User: A tyrosine flanked by leucines marks a helical patch on a histidine kinase from Aliidiomarina. What should an antibody Fv offer it?

Target: MNSRNNQAIDWDLINQYRTLLGHDGLNDSIAMLQRVMPDYVVELKAAVVARDERTTRSQAHKIKGSCRSLGLMRVGEVMAWLEKEQWQWQEVDETVAAWPAQFEQDSALLTQG

Starting Fv: VH: EVQLQESGPSLVKPSQTLSLTCSVTGDFVDFIIISWIRKFPGNKLEYMGYIAFSGKKYYHPSLKSRISITRDTSKNQYYLQLNSVTTEDTATYYCARLFGVYWGQGTSVTVSS VL: DIVLTQSPATLSVTPGDSVSLSCRASQSESRDFHWYQQKSHESPRLLIKYTSKLDSGIPSRFSGSGSGTDFTLSINSVETEDFGMYFCQQLGKGGVTFGGGTKLEIK

Computed backbone of the complex, before any changes:
């Protein structure tokens, strides 16, 4: 478990989005992230299977940016670790296998507000 | 760690279209919301509109007949077009993240014959 | 249509003074209120979000307060780096608007 942040969501950022975009605009943005993330994860997993470190780190950077843009801080920090830290491939295997469930849990909180 | 840089002409003739580019680099580039804001001579600020990463747009009602905000996600560039300009459109134009969390350096535009 | 009226337009102070800048909204409906600083030859930067929360890296001598239609930015013991323009901003029903600004200048 590599999460260092017990705050799942940056609610200040989400409130800024709700004010600026309205309820429907925020929900559309969350739905778009949820729609694209499975494909991002497939690309990440393919790079991990191939032990392609450069592509693994670049895909982690992409997923991190997408998560943080909608205030998904806990799952974004995991991708920051994958992007920038020193790790072993066994750690990466375990982390990437567990990550999608945490993403679904945290992103579901955005639609409850 | 988001950087925003405006570019475009510094002089535009009345009745022409003002076209500006905001180039975005750094974290948050995949799912960013970009606003355009201008500052008139005399230090008055006007919020012009935004484009969200879903493609949803908002335009200030006073500008909606003349303004277009668009983007090219492959280049991480965001565009402002303002049609049929007059001398009253002379201002410094900024792109900003969200409602003004981060601002570009601004670009001065003079509308003059 | 929300109008934000900032006062005073210009405030001349000596470093070390404590000051308050006013922003009054034309309607009392729920709004997000933010404050920005713009120094000469710089872009605006966010100081205070949601009426009273300091943005990251902003010195604690800045504070914000208010409710309803009346909002205040306070600077406890003004420093020479604080001179410049200050703008309030509201987001909410009626869109996004800025106040006319207050210039904080050295006496």
């Amino acid at each position: 478990m590599n999460s260092r942040n017990n705050q799942a969501i940056d609610w200040d950022l989400i409130n800024q989005y709700r004010t600026l975009l309205g309820h429907d605009g925020l929900n559309d943005s969350i739905a778009m992230l949820q729609r694209v993330m499975p494909d991002y994860v497939v690309e990440l997993k393919a790079a991990v299977v191939a032990r392609d470190e450069r592509t693994t780190r670049s895909q982690a950077h992409k997923i991190k940016g997408s998560c943080r843009s909608l205030g998904l801080m806990r799952v974004g920090e995991v991708m920051a670790w994958l992007e920038k830290e020193q790790w072993q491939w066994q750690e990466v295997d375990e982390t990437v296998a567990a990550w999608p469930a945490q993403f679904e849990q945290d992103s579901a909180l955005l639609t409850q507000g | 760690e988001v950087q925003l840089q405006e570019s475009g002409p510094s002089l535009v003739k009345p009745s022409q279209t003002l076209s500006l580019t905001c180039s975005v680099t750094g974290d948050f580039v995949d799912f960013i919301i970009i606003s355009w804001i201008r500052k008139f001579p005399g230090n008055k600020l006007e919020y012009m509109g935004y484009i969200a990463f879903s493609g949803k747009k908002y335009y200030h009602p006073s500008l909606k007949s003349r303004i277009s905000i668009t983007r090219d996600t492959s280049k991480n560039q965001y565009y402002l077009q303002l049609n049929s300009v007059t001398t009253e459109d002379t201002a410094t134009y900024y792109c900003a993240r969200l409602f003004g969390v981060y601002w570009g350096q601004g670009t001065s535009v003079t509308v003059s014959s | 249509d929300i109008v934000l009226t900032q006062s005073p337009a210009t405030l001349s102070v000596t470093p070390g003074d404590s000051v308050s800048l006013s922003c009054r909204a034309s309607q009392s409906e729920s709004r997000d209120f933010h404050w920005y600083q713009q120094k000469s030859h710089e872009s605006p930067r966010l100081l205070i979000k949601y009426t009273s929360k300091l943005d990251s890296g902003i010195p604690s001598r800045f504070s914000g307060s208010g409710s309803g239609t009346d909002f205040t930015l306070s600077i406890n013991s003004v420093e020479t780096e604080d001179f410049g323009m200050y703008f309030c901003q509201q987001l909410g029903k009626g869109g996004v608007t800025f106040g006319g600004g207050t210039k904080l200048e050295i006496k």

Expert: We can compare swaps against the baseline, the best design so far. Every structure and outcome here is a model's prediction, not a lab measurement. H: and L: mark the antibody's heavy and light chains, target residues have no prefix, and numbering is sequential along each chain.

User: The first step is H:F31I + L:Y50W. H:F31 in CDR-H1 packs against M32, L33, V36, Y40 and S66, and L:Y50 in CDR-L2 hydrogen-bonds to D12's backbone. Tighter or looser?

Expert: Looser, by prediction, with no reliable pose. Isoleucine may underfill the hydrophobic pocket, or tryptophan may crowd D12.

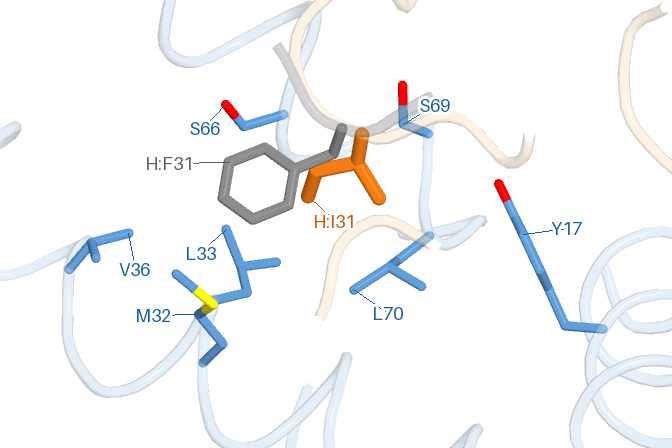
H:F31I near M32, L33, V36 and S66, with the old side chain gray, the new orange and the target blue. These views use one predicted model apiece and draw its polar contacts as dashes; the discussion ignores those that don't recur across predictions.

User: H:I33 touches Y17 and L21, and H:K56 in CDR-H2 touches G25. With H:I33V + H:K56R, is binding tightened or loosened?

Expert: Tightened, in the model, so both swaps enter the baseline. Valine keeps the same partners, while arginine adds a salt bridge to D28. That bridge plausibly helps, though neither swap is tested alone.

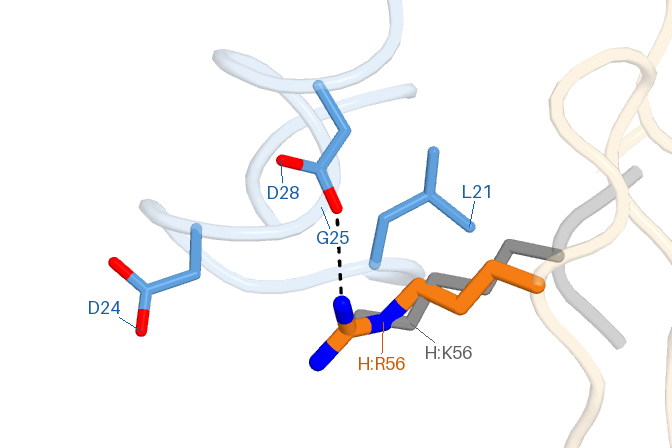
H:K56R near G25 and D28.

User: H:F99 in CDR-H3 rests on Q16. Is H:F99V a gain-of-binding variant?

Expert: No, predicted binding is neutral, so phenylalanine stays. Valine touches Q16 and L20, and its backbone hydrogen-bonds to Q16. The ring seems dispensable.

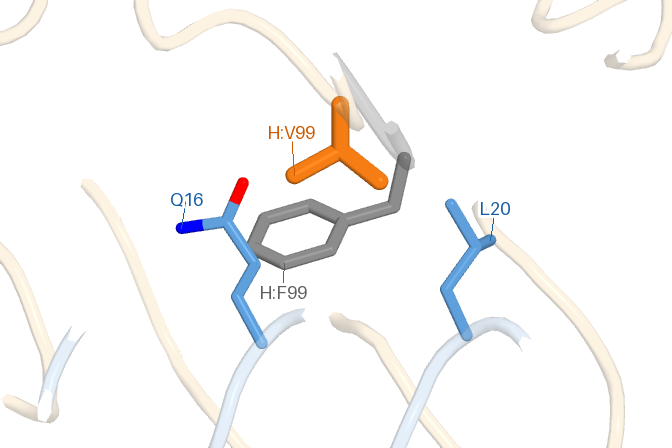
H:F99V near Q16 and L20.

User: H:F28 lies against R68 and S69, and H:L98 against Y17 and L20. How does H:F28S + H:L98F fare?

Expert: Far worse in the prediction, which finds no dependable pose. Serine gives up a broad packing surface and phenylalanine adds bulk, so either could be responsible.

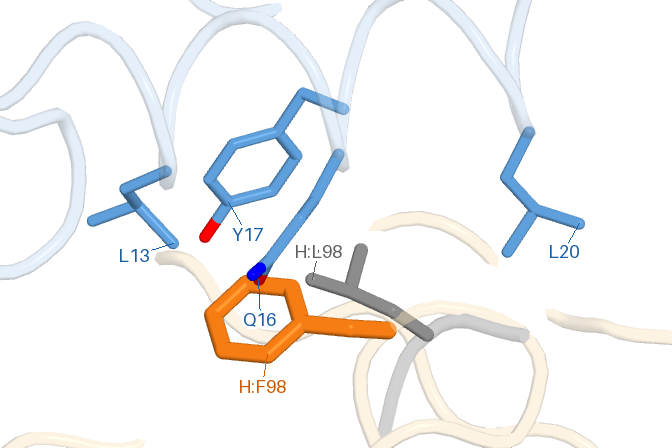
H:L98F near Y17 and L20, with the variant overlaid on the earlier pose.

User: H:F28 has those same partners, while H:S54 grazes M32. Tell me what H:F28Y + H:S54T does to affinity.

Expert: It raises predicted affinity, and both carry forward. Tyrosine retains R68 and S69, threonine packs against D28, S29 and M32, and H:D30 gains a hydrogen bond to Y40. Threonine's extra methyl may fill a small gap.

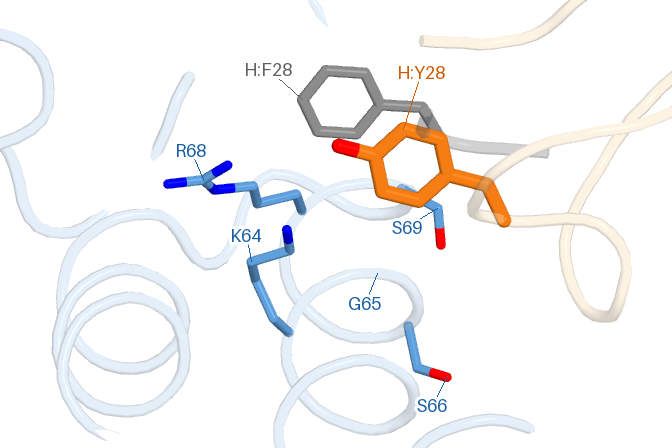
H:F28Y near R68 and S69.

User: H:F31 sits among M32, L33, V36 and S66, and framework residue L:K49 brushes D12 and Q16. Is H:F31H + L:K49I tighter or looser?

Expert: Looser, as modelled. Isoleucine packs on Q16, but histidine loses M32, L33 and V36, and L:Y50's hydrogen bond to D12 goes too. A polar ring probably suits this greasy pocket poorly.

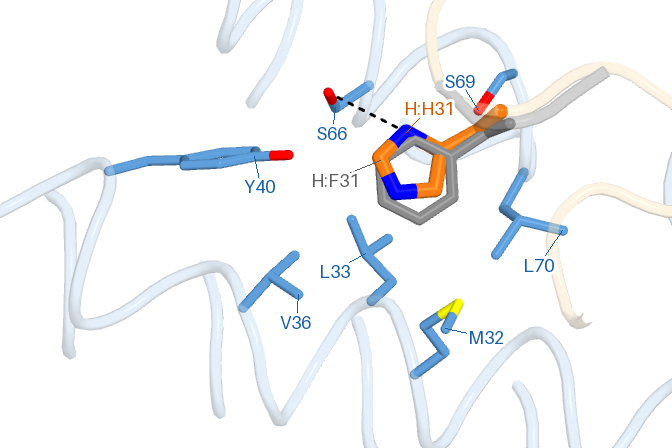
H:F31H near M32, L33, V36 and S66.

User: H:Y50 covers L20 and L21, and L:L91 in CDR-L3 touches T19 and L20. Does H:Y50N + L:L91Y tighten or loosen binding?

Expert: It loosens predicted binding greatly. Asparagine hardly reaches the leucines, and the new tyrosine hydrogen-bonds to Q16 instead of covering L20. Lost hydrophobic packing is a likely cost.

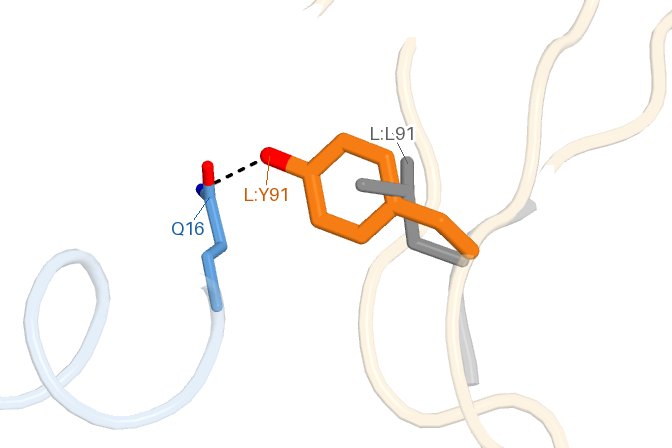
L:L91Y near Q16, with the old binder overlaid on the new pose.

User: H:F31 occupies its pocket, and H:T54 meets D28, S29 and M32. Would H:F31Y + H:T54I count as a gain?

Expert: No, the predicted loss is large, with no trustworthy pose. Tyrosine may bury its hydroxyl unfavorably, or isoleucine may fit badly beside polar D28 and S29.

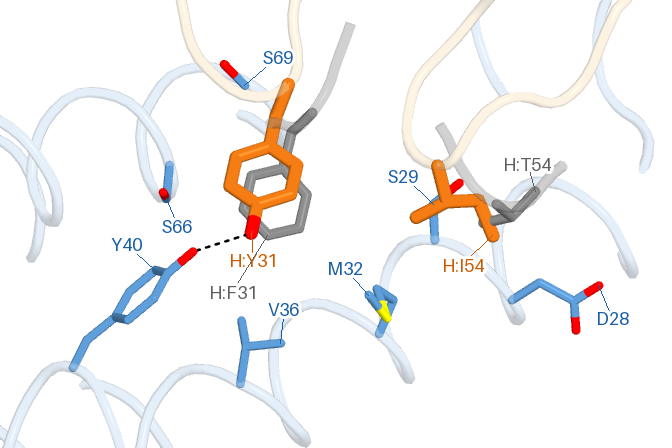
H:F31Y + H:T54I near D28, S29, M32 and V36.

User: H:Y28 packs against R68 and S69, and L:L91 against T19 and L20. How does H:Y28W + L:L91Y compare?

Expert: It is expected to fare worse. Tryptophan trades R68 for G65, and tyrosine keeps only T19. Both L:L91Y variants lose that residue's L20 contact, which suggests leucine fits better, though the swap never appears alone.

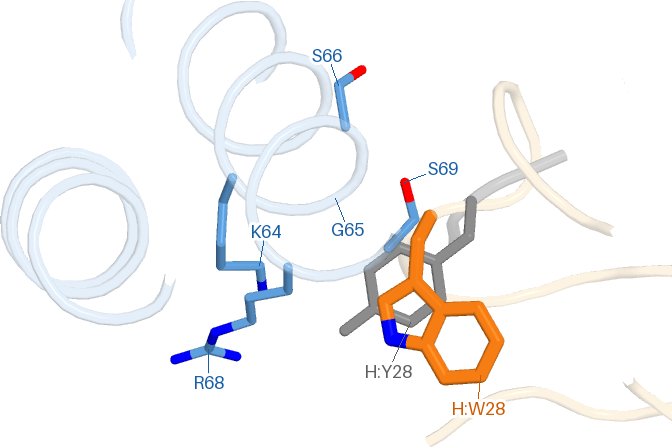
H:Y28W near G65, R68 and S69.

User: Take H:F31L + L:L91R, replacing the ring against M32, L33 and V36 and the leucine against T19 and L20. What happens to affinity?

Expert: Predicted affinity drops sharply, and no convincing pose emerges. Leucine lacks the ring's flat face, and arginine brings charge to a nonpolar contact. Either might disrupt the fit.

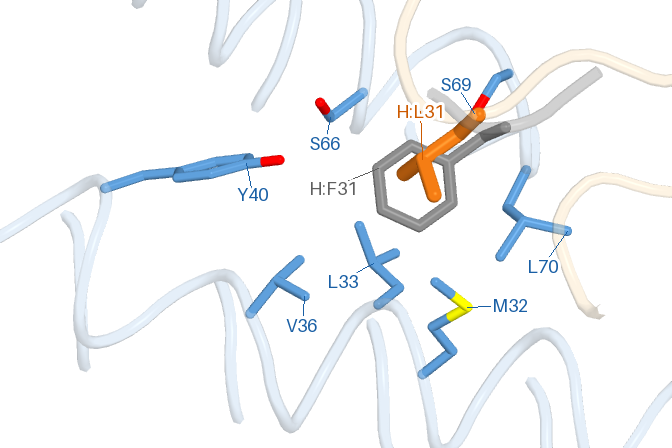
H:F31L near M32, L33 and V36.

User: L:D32 in CDR-L1 touches and hydrogen-bonds to T19. Is L:D32L a tighter or looser binder?

Expert: Tighter, by prediction, and it becomes the baseline. Leucine packs on Q16, H:F99 reaches L20, and H:L98's backbone bonds to Q16, although H:V33 and H:Y50 lose some packing. Sparing a carboxylate from partial burial may outweigh the lost hydrogen bond.

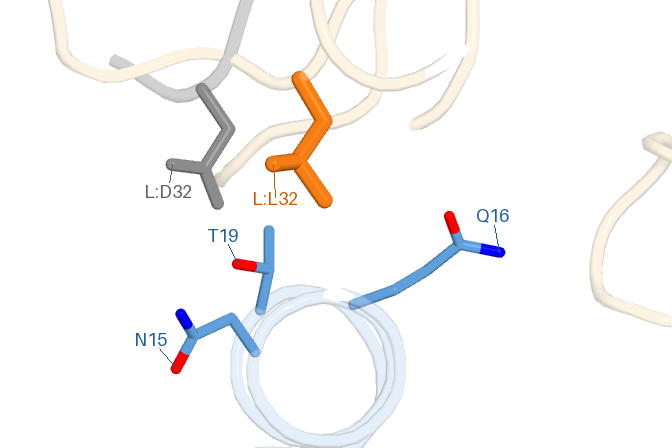
L:D32L near Q16 and T19.

User: H:T54 now touches D28 and S29, while L:Y50 lies on D12 and hydrogen-bonds to Q16. Is binding tightened or loosened with H:T54R + L:Y50K?

Expert: Greatly loosened, in the model. Lysine forms a salt bridge with D12, but several hydrogen bonds to Q16 vanish, and arginine lands near R35. Repulsion there and the loss around Q16 could both contribute.

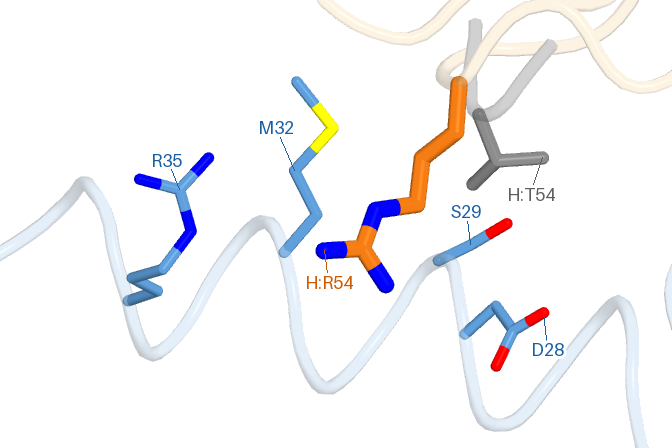
H:T54R near D28, M32 and R35.

User: H:Y50 touches L21 and hydrogen-bonds to L20's backbone, and H:T54 meets D28 and S29. Does H:Y50R + H:T54I gain binding?

Expert: No, it is predicted to lose a great deal. Arginine preserves the hydrogen bond but leaves L21, and isoleucine keeps only D28. The bond alone may be no substitute for tyrosine's ring, though H:T54I could share the blame.

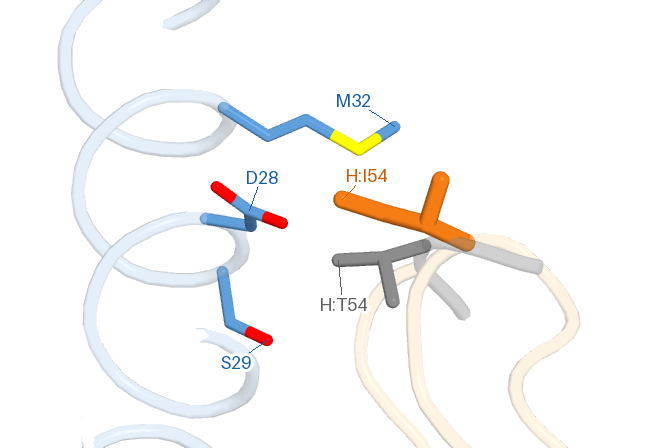
H:T54I near D28, S29 and M32.

User: H:I32 has no consistent partner, and H:F53 packs against S29, M32 and L70. How does H:I32W + H:F53M fare?

Expert: Better, as computed, and both are kept. Methionine touches Y17 and S29, H:Y50 regains L20, and H:R97 hydrogen-bonds to S69, while some bonds to Q16 are lost. Flexible methionine may settle better beside Y17. Tryptophan makes no lasting target contact, so any effect is presumably indirect.

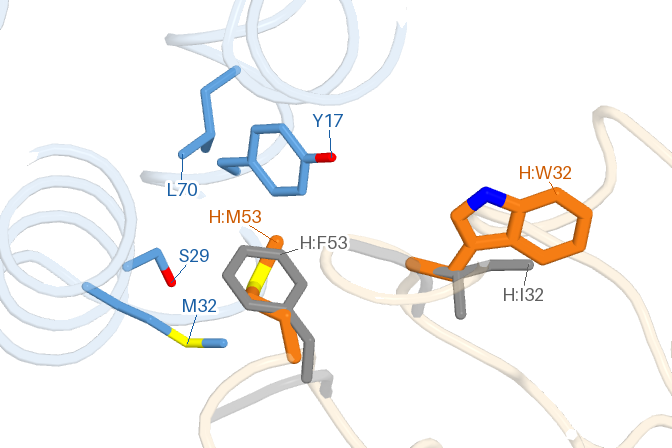
H:F53M + H:I32W near Y17, S29, M32 and L70.

User: L:G92 in CDR-L3 only skims T19. Tell me what L:G92K does to affinity.

Expert: It lowers predicted affinity. Lysine also just skims T19, so the contacts don't explain the drop.

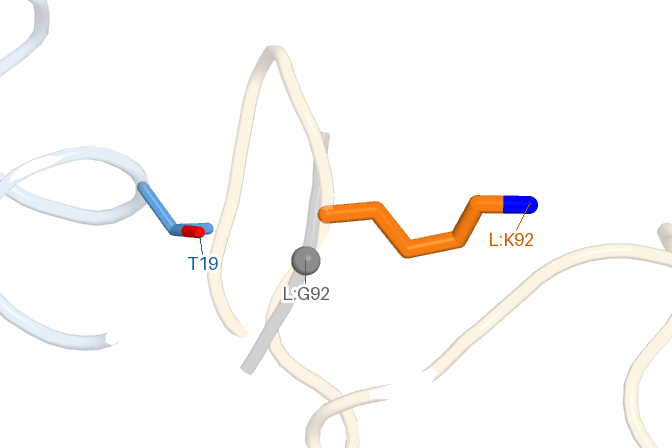
L:G92K near T19.

User: And L:G92S, at that same glancing contact with T19: tighter or looser?

Expert: Neither; predicted affinity roughly matches the baseline, so glycine stays. Serine scarcely reaches T19. Lysine's length or charge therefore seems a likelier problem than losing glycine.

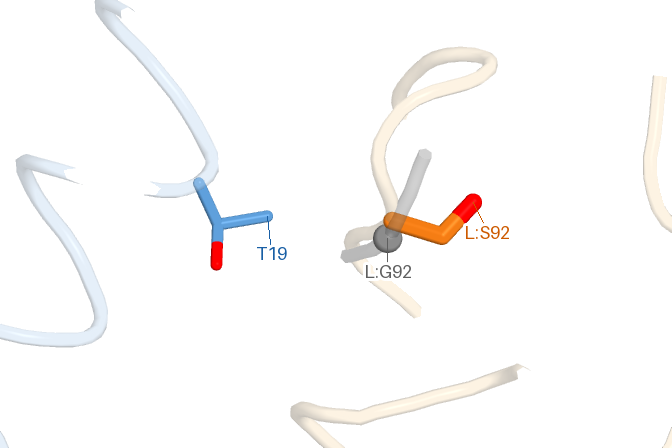
L:G92S near T19.

User: H:L98 rests on Y17, and L:R31 has no steady partner. Does H:L98F + L:R31N tighten or loosen binding?

Expert: Seemingly neither, in the prediction, so the baseline stands. Phenylalanine keeps Y17 and adds L13, while asparagine brushes D12. This points toward H:F28S as the earlier pair's problem, although the surrounding design has changed.

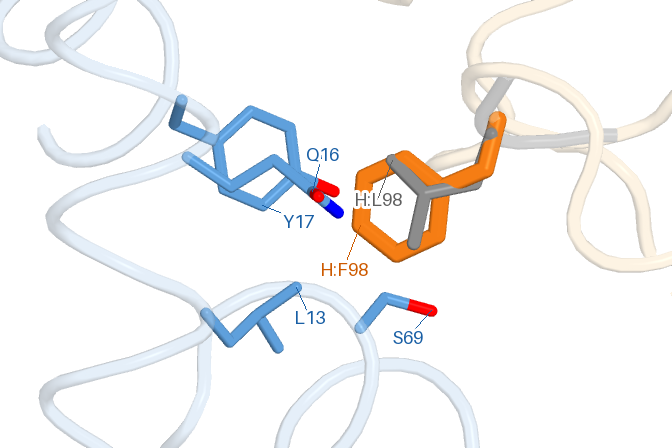
H:L98F near L13 and Y17.

User: Which design comes out best overall?

Expert: The one carrying H:F28Y + H:I32W + H:I33V + H:F53M + H:S54T + H:K56R + L:D32L. It is predicted to bind far better than the start, with a confidently modelled interface.

Its sequence: VH: EVQLQESGPSLVKPSQTLSLTCSVTGDYVDFWVISWIRKFPGNKLEYMGYIAMTGRKYYHPSLKSRISITRDTSKNQYYLQLNSVTTEDTATYYCARLFGVYWGQGTSVTVSS VL: DIVLTQSPATLSVTPGDSVSLSCRASQSESRLFHWYQQKSHESPRLLIKYTSKLDSGIPSRFSGSGSGTDFTLSINSVETEDFGMYFCQQLGKGGVTFGGGTKLEIK

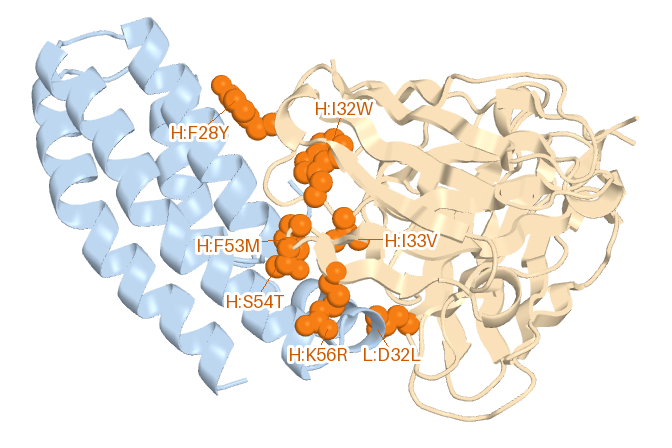
The final complex, with the target pale blue, the binder pale orange and side chains that differ from the start as orange spheres.

User: So what does this target want from a binder?

Expert: The predictions favor hydrophobic cover at the center: H:F31 in the pocket of M32, L33, V36 and L70, H:Y50 over L20 and L21, and L:L91 against L20. Nonpolar H:V33, H:M53 and H:L98 surround Y17, while L:L32 and L:Y50 pack on Q16.

Around the rim, they favor H:Y28's ring, which ends up against H61 and K62, small H:T54 beside S29, and H:R56 paired with D28. Hydrogen bonds reach H61, Y40, S69 and Q16 from H:D27, H:D30, H:R97 and L:H34. H:L98 and H:F99 appear to tolerate some other nonpolar side chains.

Variants replacing H:F31, H:Y50, L:Y50 or L:L91, or enlarging H:T54, all fare worse, though always with a second swap present. The predictions also argue against positive charge near R35, lysine in place of L:G92, and aspartate in place of L:L32, even when it offers a hydrogen bond.